Interviewer: The surface this nanobody covers is a mostly helical patch on a nucleotidyltransferase, with basic and acidic side chains around several hydrophobic ones.

The target sequence is: MSRDYRLYLEDIQISCRKLLRYAENLDFDLFASDEVFHDAVVYNLVVLGEAAKQVPPHIRKRYPEVQWRKIAGLRDISVHRYFSLDEEIIWDILQNEVRPLLDKLDQIMDEEEND

The starting nanobody is: EVQLVESGGGVVQPGRSLRLSCAASGFTFSSDAMHWVRQAPGKGLEWIGNIDDVGETYYNPSLKSLVTISRDDSTNTLYLQMNSLRAEDTAIYYCARASEGNDNFYGLPEDNASWGKGTLVTVSS

The predicted pose of the binder on its target:
């Protein structure tokens, strides 16, 4: 069980790194118009959300600085793509949420290695 | 029985601020995420934002600079502060309860959410 949660944390890190690479080459117009880029971004956000749901409660309580419930909610972002709001929300997440999450996860993984 | 009662609506001049309240009962308010949603006349629902059980907020990006959601768990009250109101902010404003484990933090609450009856805000010059 404890080993399994590290795999989920690593999945979050991997997806964050992919999203940051994608964001380097995007502006909003390209993101909104290019279906392939849009789907790749959404897929990685869903993977993030699923991985966060799998992190055990005792780990989530140990690191309350991570917004676990919000990250888990990313799994549902594709369900809301029929509202114009989804594109603005996804863009906001890419621009403002992914880097801080990766930084927190990198710190958590360093702390877990030193324990 | 879950009850959500919005208040604080009314007629307000453009450029003014208004604070709406949502009184909650019938559930453990401190354990649940809460949403604000509005509906302008003749329009669909527009999600404003949410606040989770630890006070973390996320807002509709188009409204982020105009609104603040807060909660007071000691009085079971949810708040929506709106600033620099415009005519397009005229709407019925609803609070909604998401159940624990609800994964829909990035838009309208799921169909099983509990909703208040709404409070009308009219921004009139």

How do they meet?

Designer: The binder's CDR2 lies against target Q67, R69 and K70, and its framework against E88, I89 and D92, while CDR3 reaches across R69, K70, L74 and H80. All structures and binding effects here are computed predictions, not experimental measurements. Each trial is compared with the template, the best design so far.

Interviewer: Would you expect E56D, in CDR2, to destabilise the complex?

Designer: No, the complex is likely stabilised, and this becomes the template. The shorter acid still rests against target Q67 and adds a backbone hydrogen bond to K70. Binder D103 also gains a backbone hydrogen bond to target H80, so the loops may sit more snugly.

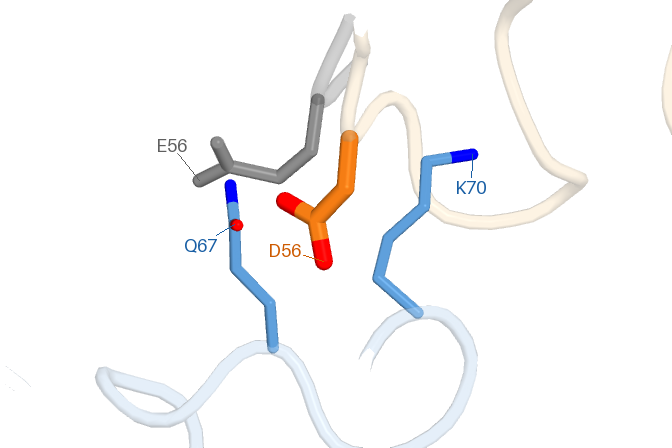
E56D beside target Q67 and K70, with the old side chain gray, the new one orange and target residues blue. Throughout, dashed lines are the polar contacts of just the one model drawn; the description keeps to bonds found in a majority of the models.

Interviewer: How does A33F, in CDR1, change binding?

Designer: It erodes predicted binding, so alanine stays. The ring reaches target R69, where alanine has no lasting contact, but binder D103 loses its bond to H80. Despite new hydrogen bonds elsewhere, the ring may be too bulky here.

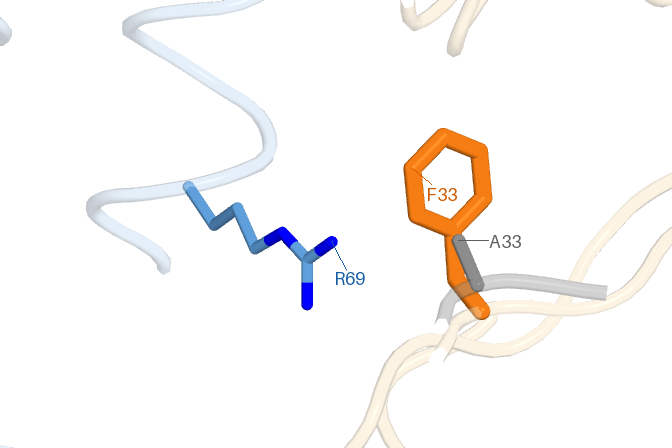
A33F beside target R69.

Interviewer: Does D53Y, in CDR2, make the association less stable?

Designer: No, predicted stability is about the same, and the template stands. A salt bridge with target R69 gives way to packing against it, and binder D56 gains a hydrogen bond to Q67, while CDR3 loses contacts with H80. The gains and losses may cancel.

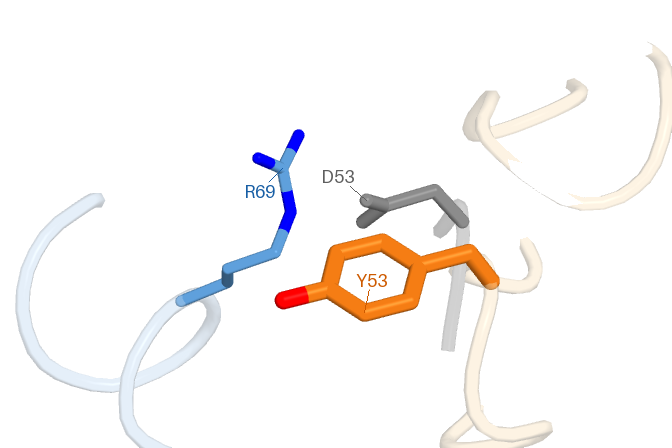
D53Y beside target R69.

Interviewer: Evaluate D52W, next door: better binder, worse or equivalent?

Designer: A far worse binder, by prediction. D52 lies against target R69 and forms a salt bridge with K70, whereas the variant cannot be placed reliably. Losing the charge and adding a large ring could both contribute.

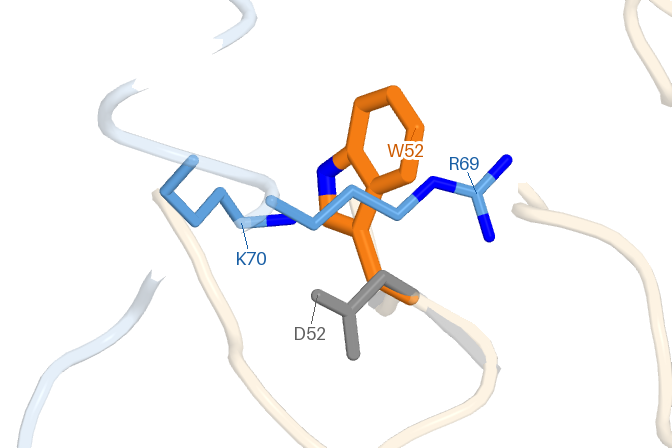
D52W laid onto the earlier design's pose, with target R69 and K70.

Interviewer: Against the template, does I51Y in CDR2 with Y106D in CDR3 improve binding?

Designer: No, predicted binding declines sharply, and no dependable pose emerges. I51 only grazes target K70, but Y106 hydrogen-bonds to the K70 backbone and nestles against K70, G73, L74, I89 and I93. A charge probably suits that greasy patch poorly, though this trial cannot separate the swaps.

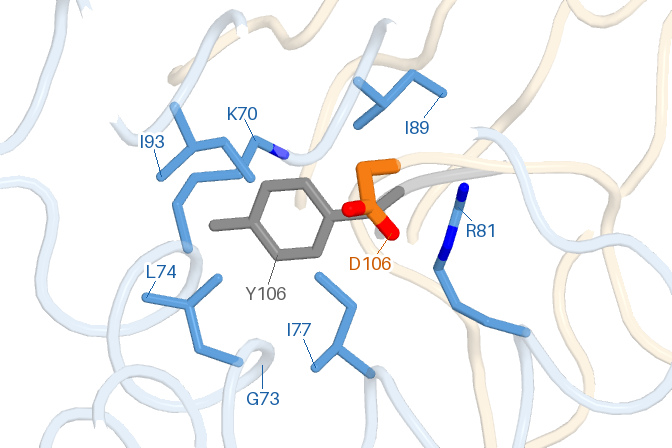
Y106D laid onto the earlier design's pose, with target K70, L74, I89 and I93.

Interviewer: Is L108F, in CDR3, bad news for binding?

Designer: Likely neither good nor bad, so leucine stays. Leucine brushes target S84, while phenylalanine leans on L85. Binder D103 and E110 lose contacts with target H80, perhaps offsetting that packing.

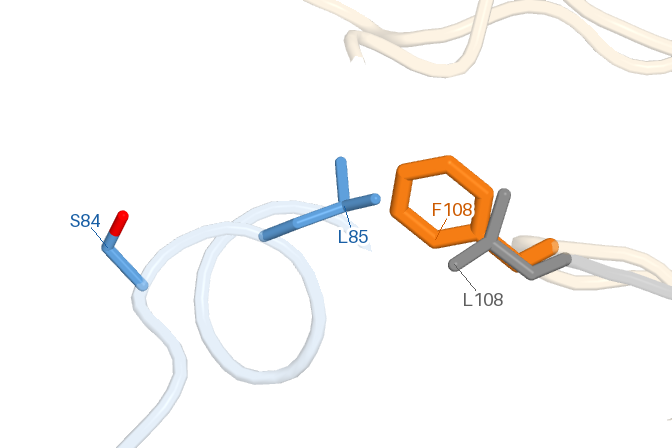
L108F beside target S84 and L85.

Interviewer: Would you expect A33L with N102S to destabilise the complex?

Designer: No, it is likely stabilised, and both swaps join the template. L33 just reaches target R69. In CDR3, position 102 trades a faint touch on H80 for a backbone hydrogen bond to R69. Other H80 contacts go, but binder D103 gains a salt bridge with target K53, and binder T57 a backbone bond to K70. Neither swap can take sole credit.

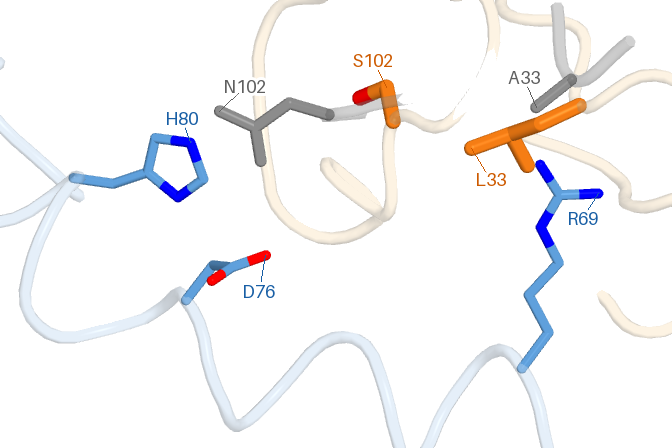
N102S and A33L with target R69, D76 and H80.

Interviewer: Briefly, what do N104Q and F105Y, both in CDR3, do to binding?

Designer: They boost predicted binding, and both are carried forward. Q104 gives up the contact with target H80, while Y105 lies against R69 and K70 as phenylalanine does. The backbone bonds from binder T57 and S102 disappear, so the contacts don't explain the gain.

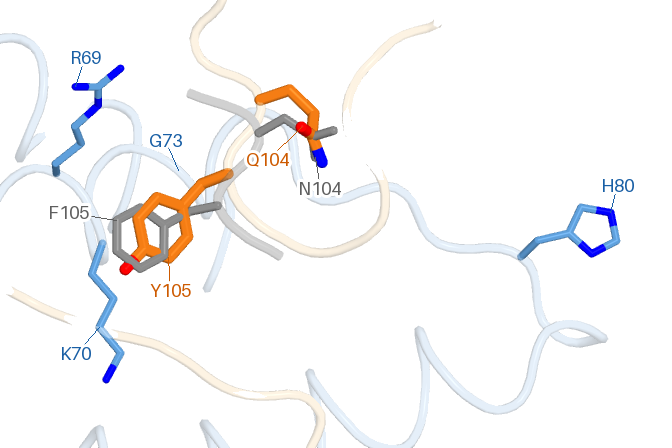
F105Y and N104Q with target R69, K70, G73 and H80.

Interviewer: Does Y105F with Y106E make the association less stable?

Designer: Yes, it is predicted to be far less stable. The binder docks differently, with F105 against target K53, R60, R69 and A72. E106 abandons the tyrosine's hydrophobic site and pairs with target K53, close to the like charge of D76. Since earlier templates carry F105, the glutamate is the likelier cause.

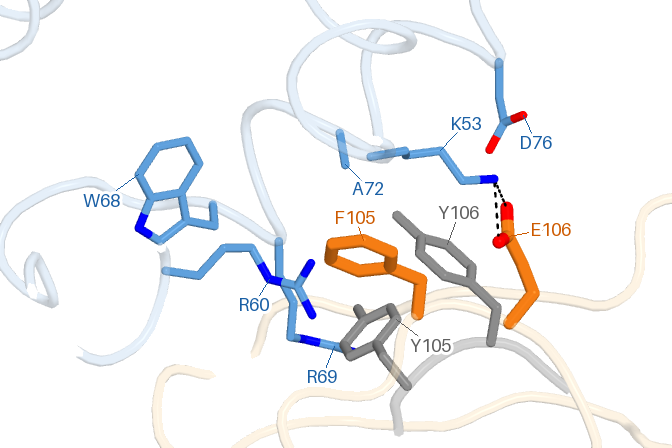
Y106E and Y105F, with the old binder laid onto the new pose, near target K53, R60, R69, A72 and D76.

Interviewer: How would you rate Y106V alone: better, worse or equivalent?

Designer: Far worse in predicted binding, with no trustworthy placement. Valine is hydrophobic, but it cannot reproduce tyrosine's bond to the target K70 backbone and is probably too short to span L74, I77, I89 and I93.

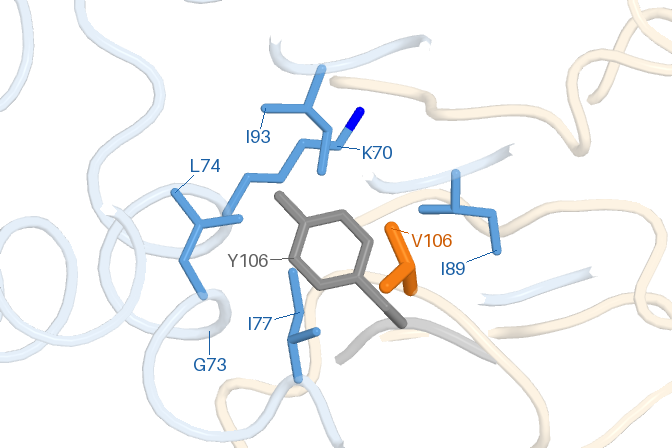
Y106V among target K70, G73, L74, I77, I89 and I93.

Interviewer: Does Y105D bind better than the template?

Designer: No, modelled binding falls steeply, and the pose is uncertain. An acid might seem a natural partner for target R69 and K70, but the ring's packing against their long side chains appears to matter more.

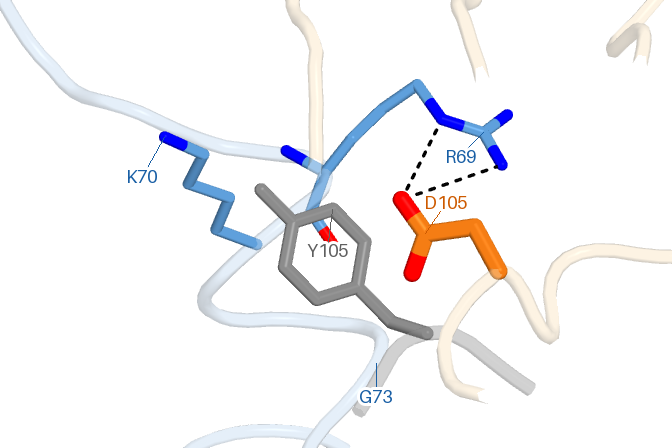
Y105D beside target R69, K70 and G73.

Interviewer: Is L33Q bad news for binding?

Designer: Yes, very bad news in the prediction. Leucine's light touch on target R69 is lost, which hardly explains so large a drop. Perhaps a modest nonpolar residue here helps support the binder's loops.

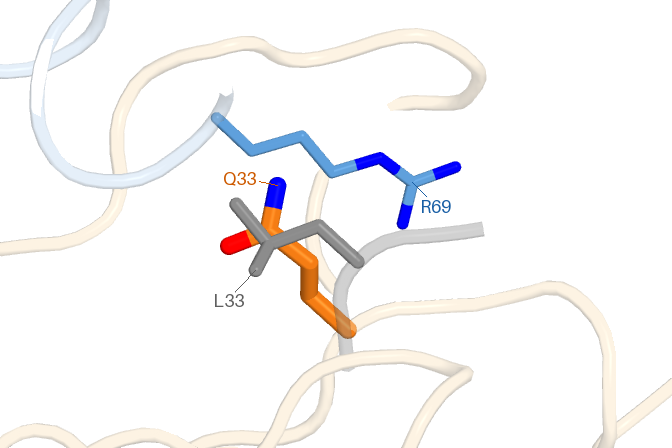
L33Q beside target R69.

Interviewer: Would D32G, in CDR1, together with Y105G destabilise the complex?

Designer: Yes, it is likely much destabilised, with no convincing docking. D32 only skims target R69, whereas Y105 rests on both R69 and K70. Losing the ring is a plausible cause, though either glycine could also loosen its loop.

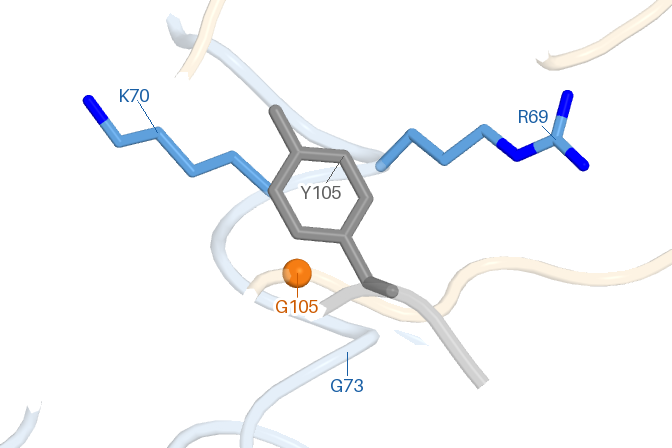
Y105G laid onto the earlier design's pose, with target R69, K70 and G73.

Interviewer: How does Y106N change binding?

Designer: It severely erodes predicted binding and leaves the pose unresolved. Asparagine can donate a hydrogen bond, but presumably lacks both the reach to the target K70 backbone and the surface to cover the hydrophobic patch.

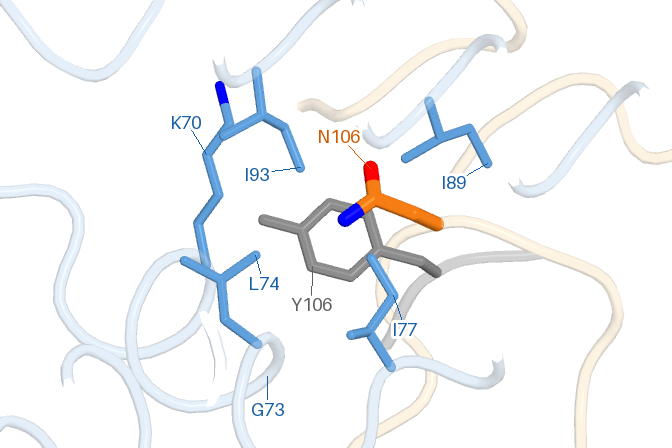
Y106N laid onto the earlier design's pose, with target K70, L74, I77, I89 and I93.

Interviewer: Is the association less stable with Y105F and Y106W?

Designer: Yes, it is expected to be less stable. W106 keeps the bond to the target K70 backbone and reaches E97, but loses I77 and I89. F105 holds target K70 and lets go of R69. Keeping rings may limit the damage, which could come from either swap.

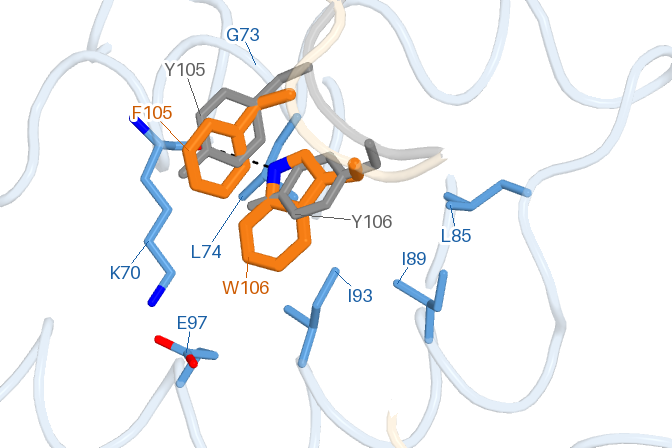
Y106W and Y105F with target K70, L74, I89, I93 and E97.

Interviewer: Evaluate D53Q with Y105W: better, worse or equivalent?

Designer: A worse binder, as computed. At 53, the salt bridge with target R69 becomes a hydrogen bond, while W105 still covers R69 and K70. In the framework, W47 loses target L85 and P61 loses E88, which suggests a small shift that cannot be pinned on one swap.

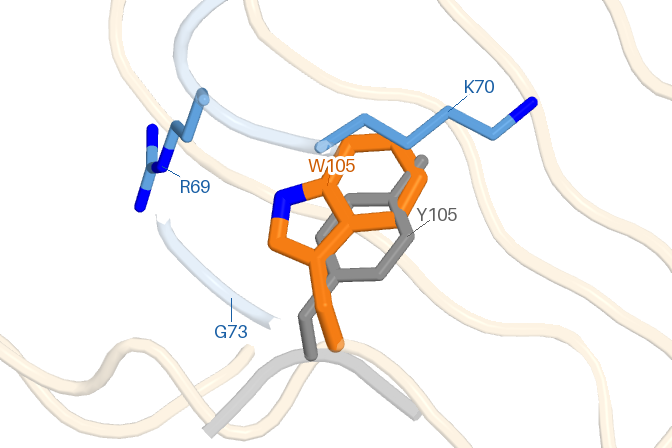
Y105W beside target R69, K70 and G73.

Interviewer: Which design ranks highest overall?

Designer: The one carrying E56D, A33L, N102S, N104Q and F105Y. It is predicted to bind far better than the start, with moderate confidence in its interface.

Its sequence is: EVQLVESGGGVVQPGRSLRLSCAASGFTFSSDLMHWVRQAPGKGLEWIGNIDDVGDTYYNPSLKSLVTISRDDSTNTLYLQMNSLRAEDTAIYYCARASEGSDQYYGLPEDNASWGKGTLVTVSS

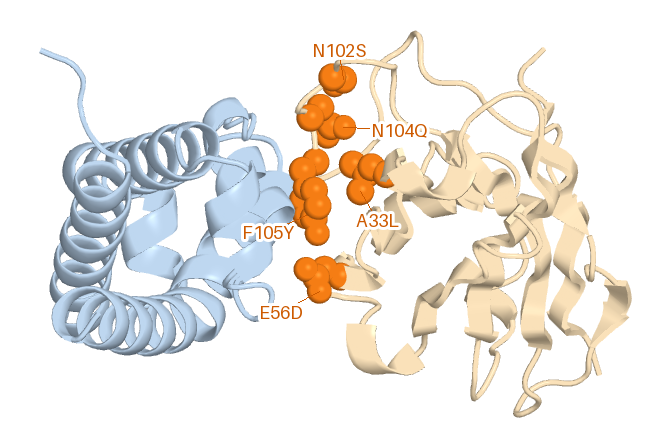
The final complex, with the target pale blue, the binder pale orange and side chains that differ from the start as orange spheres.

Interviewer: So what does this target want from a binder?

Designer: The predictions favor tyrosine at binder position 106, bonding to the target K70 backbone and covering L74, I77, I89 and I93. They also favor a ring at 105 against target R69 and K70, which in the top design is tyrosine, alongside Q104. Short acids suit binder positions 52 and 56, while 53 accepts aspartate or tyrosine. Leucine at 33 does well in company with S102.

Around that core, binder W47, Y58 and P61 cover target I89, binder K64 pairs with target D92, and binder D103 with target K53 and R75, though no trial varies those positions. The predictions argue against small or acidic residues at 105 and 106, tryptophan at 52, and phenylalanine or glutamine at 33. Tryptophan at 105 or 106 also looks unfavorable, although each appears only alongside another swap.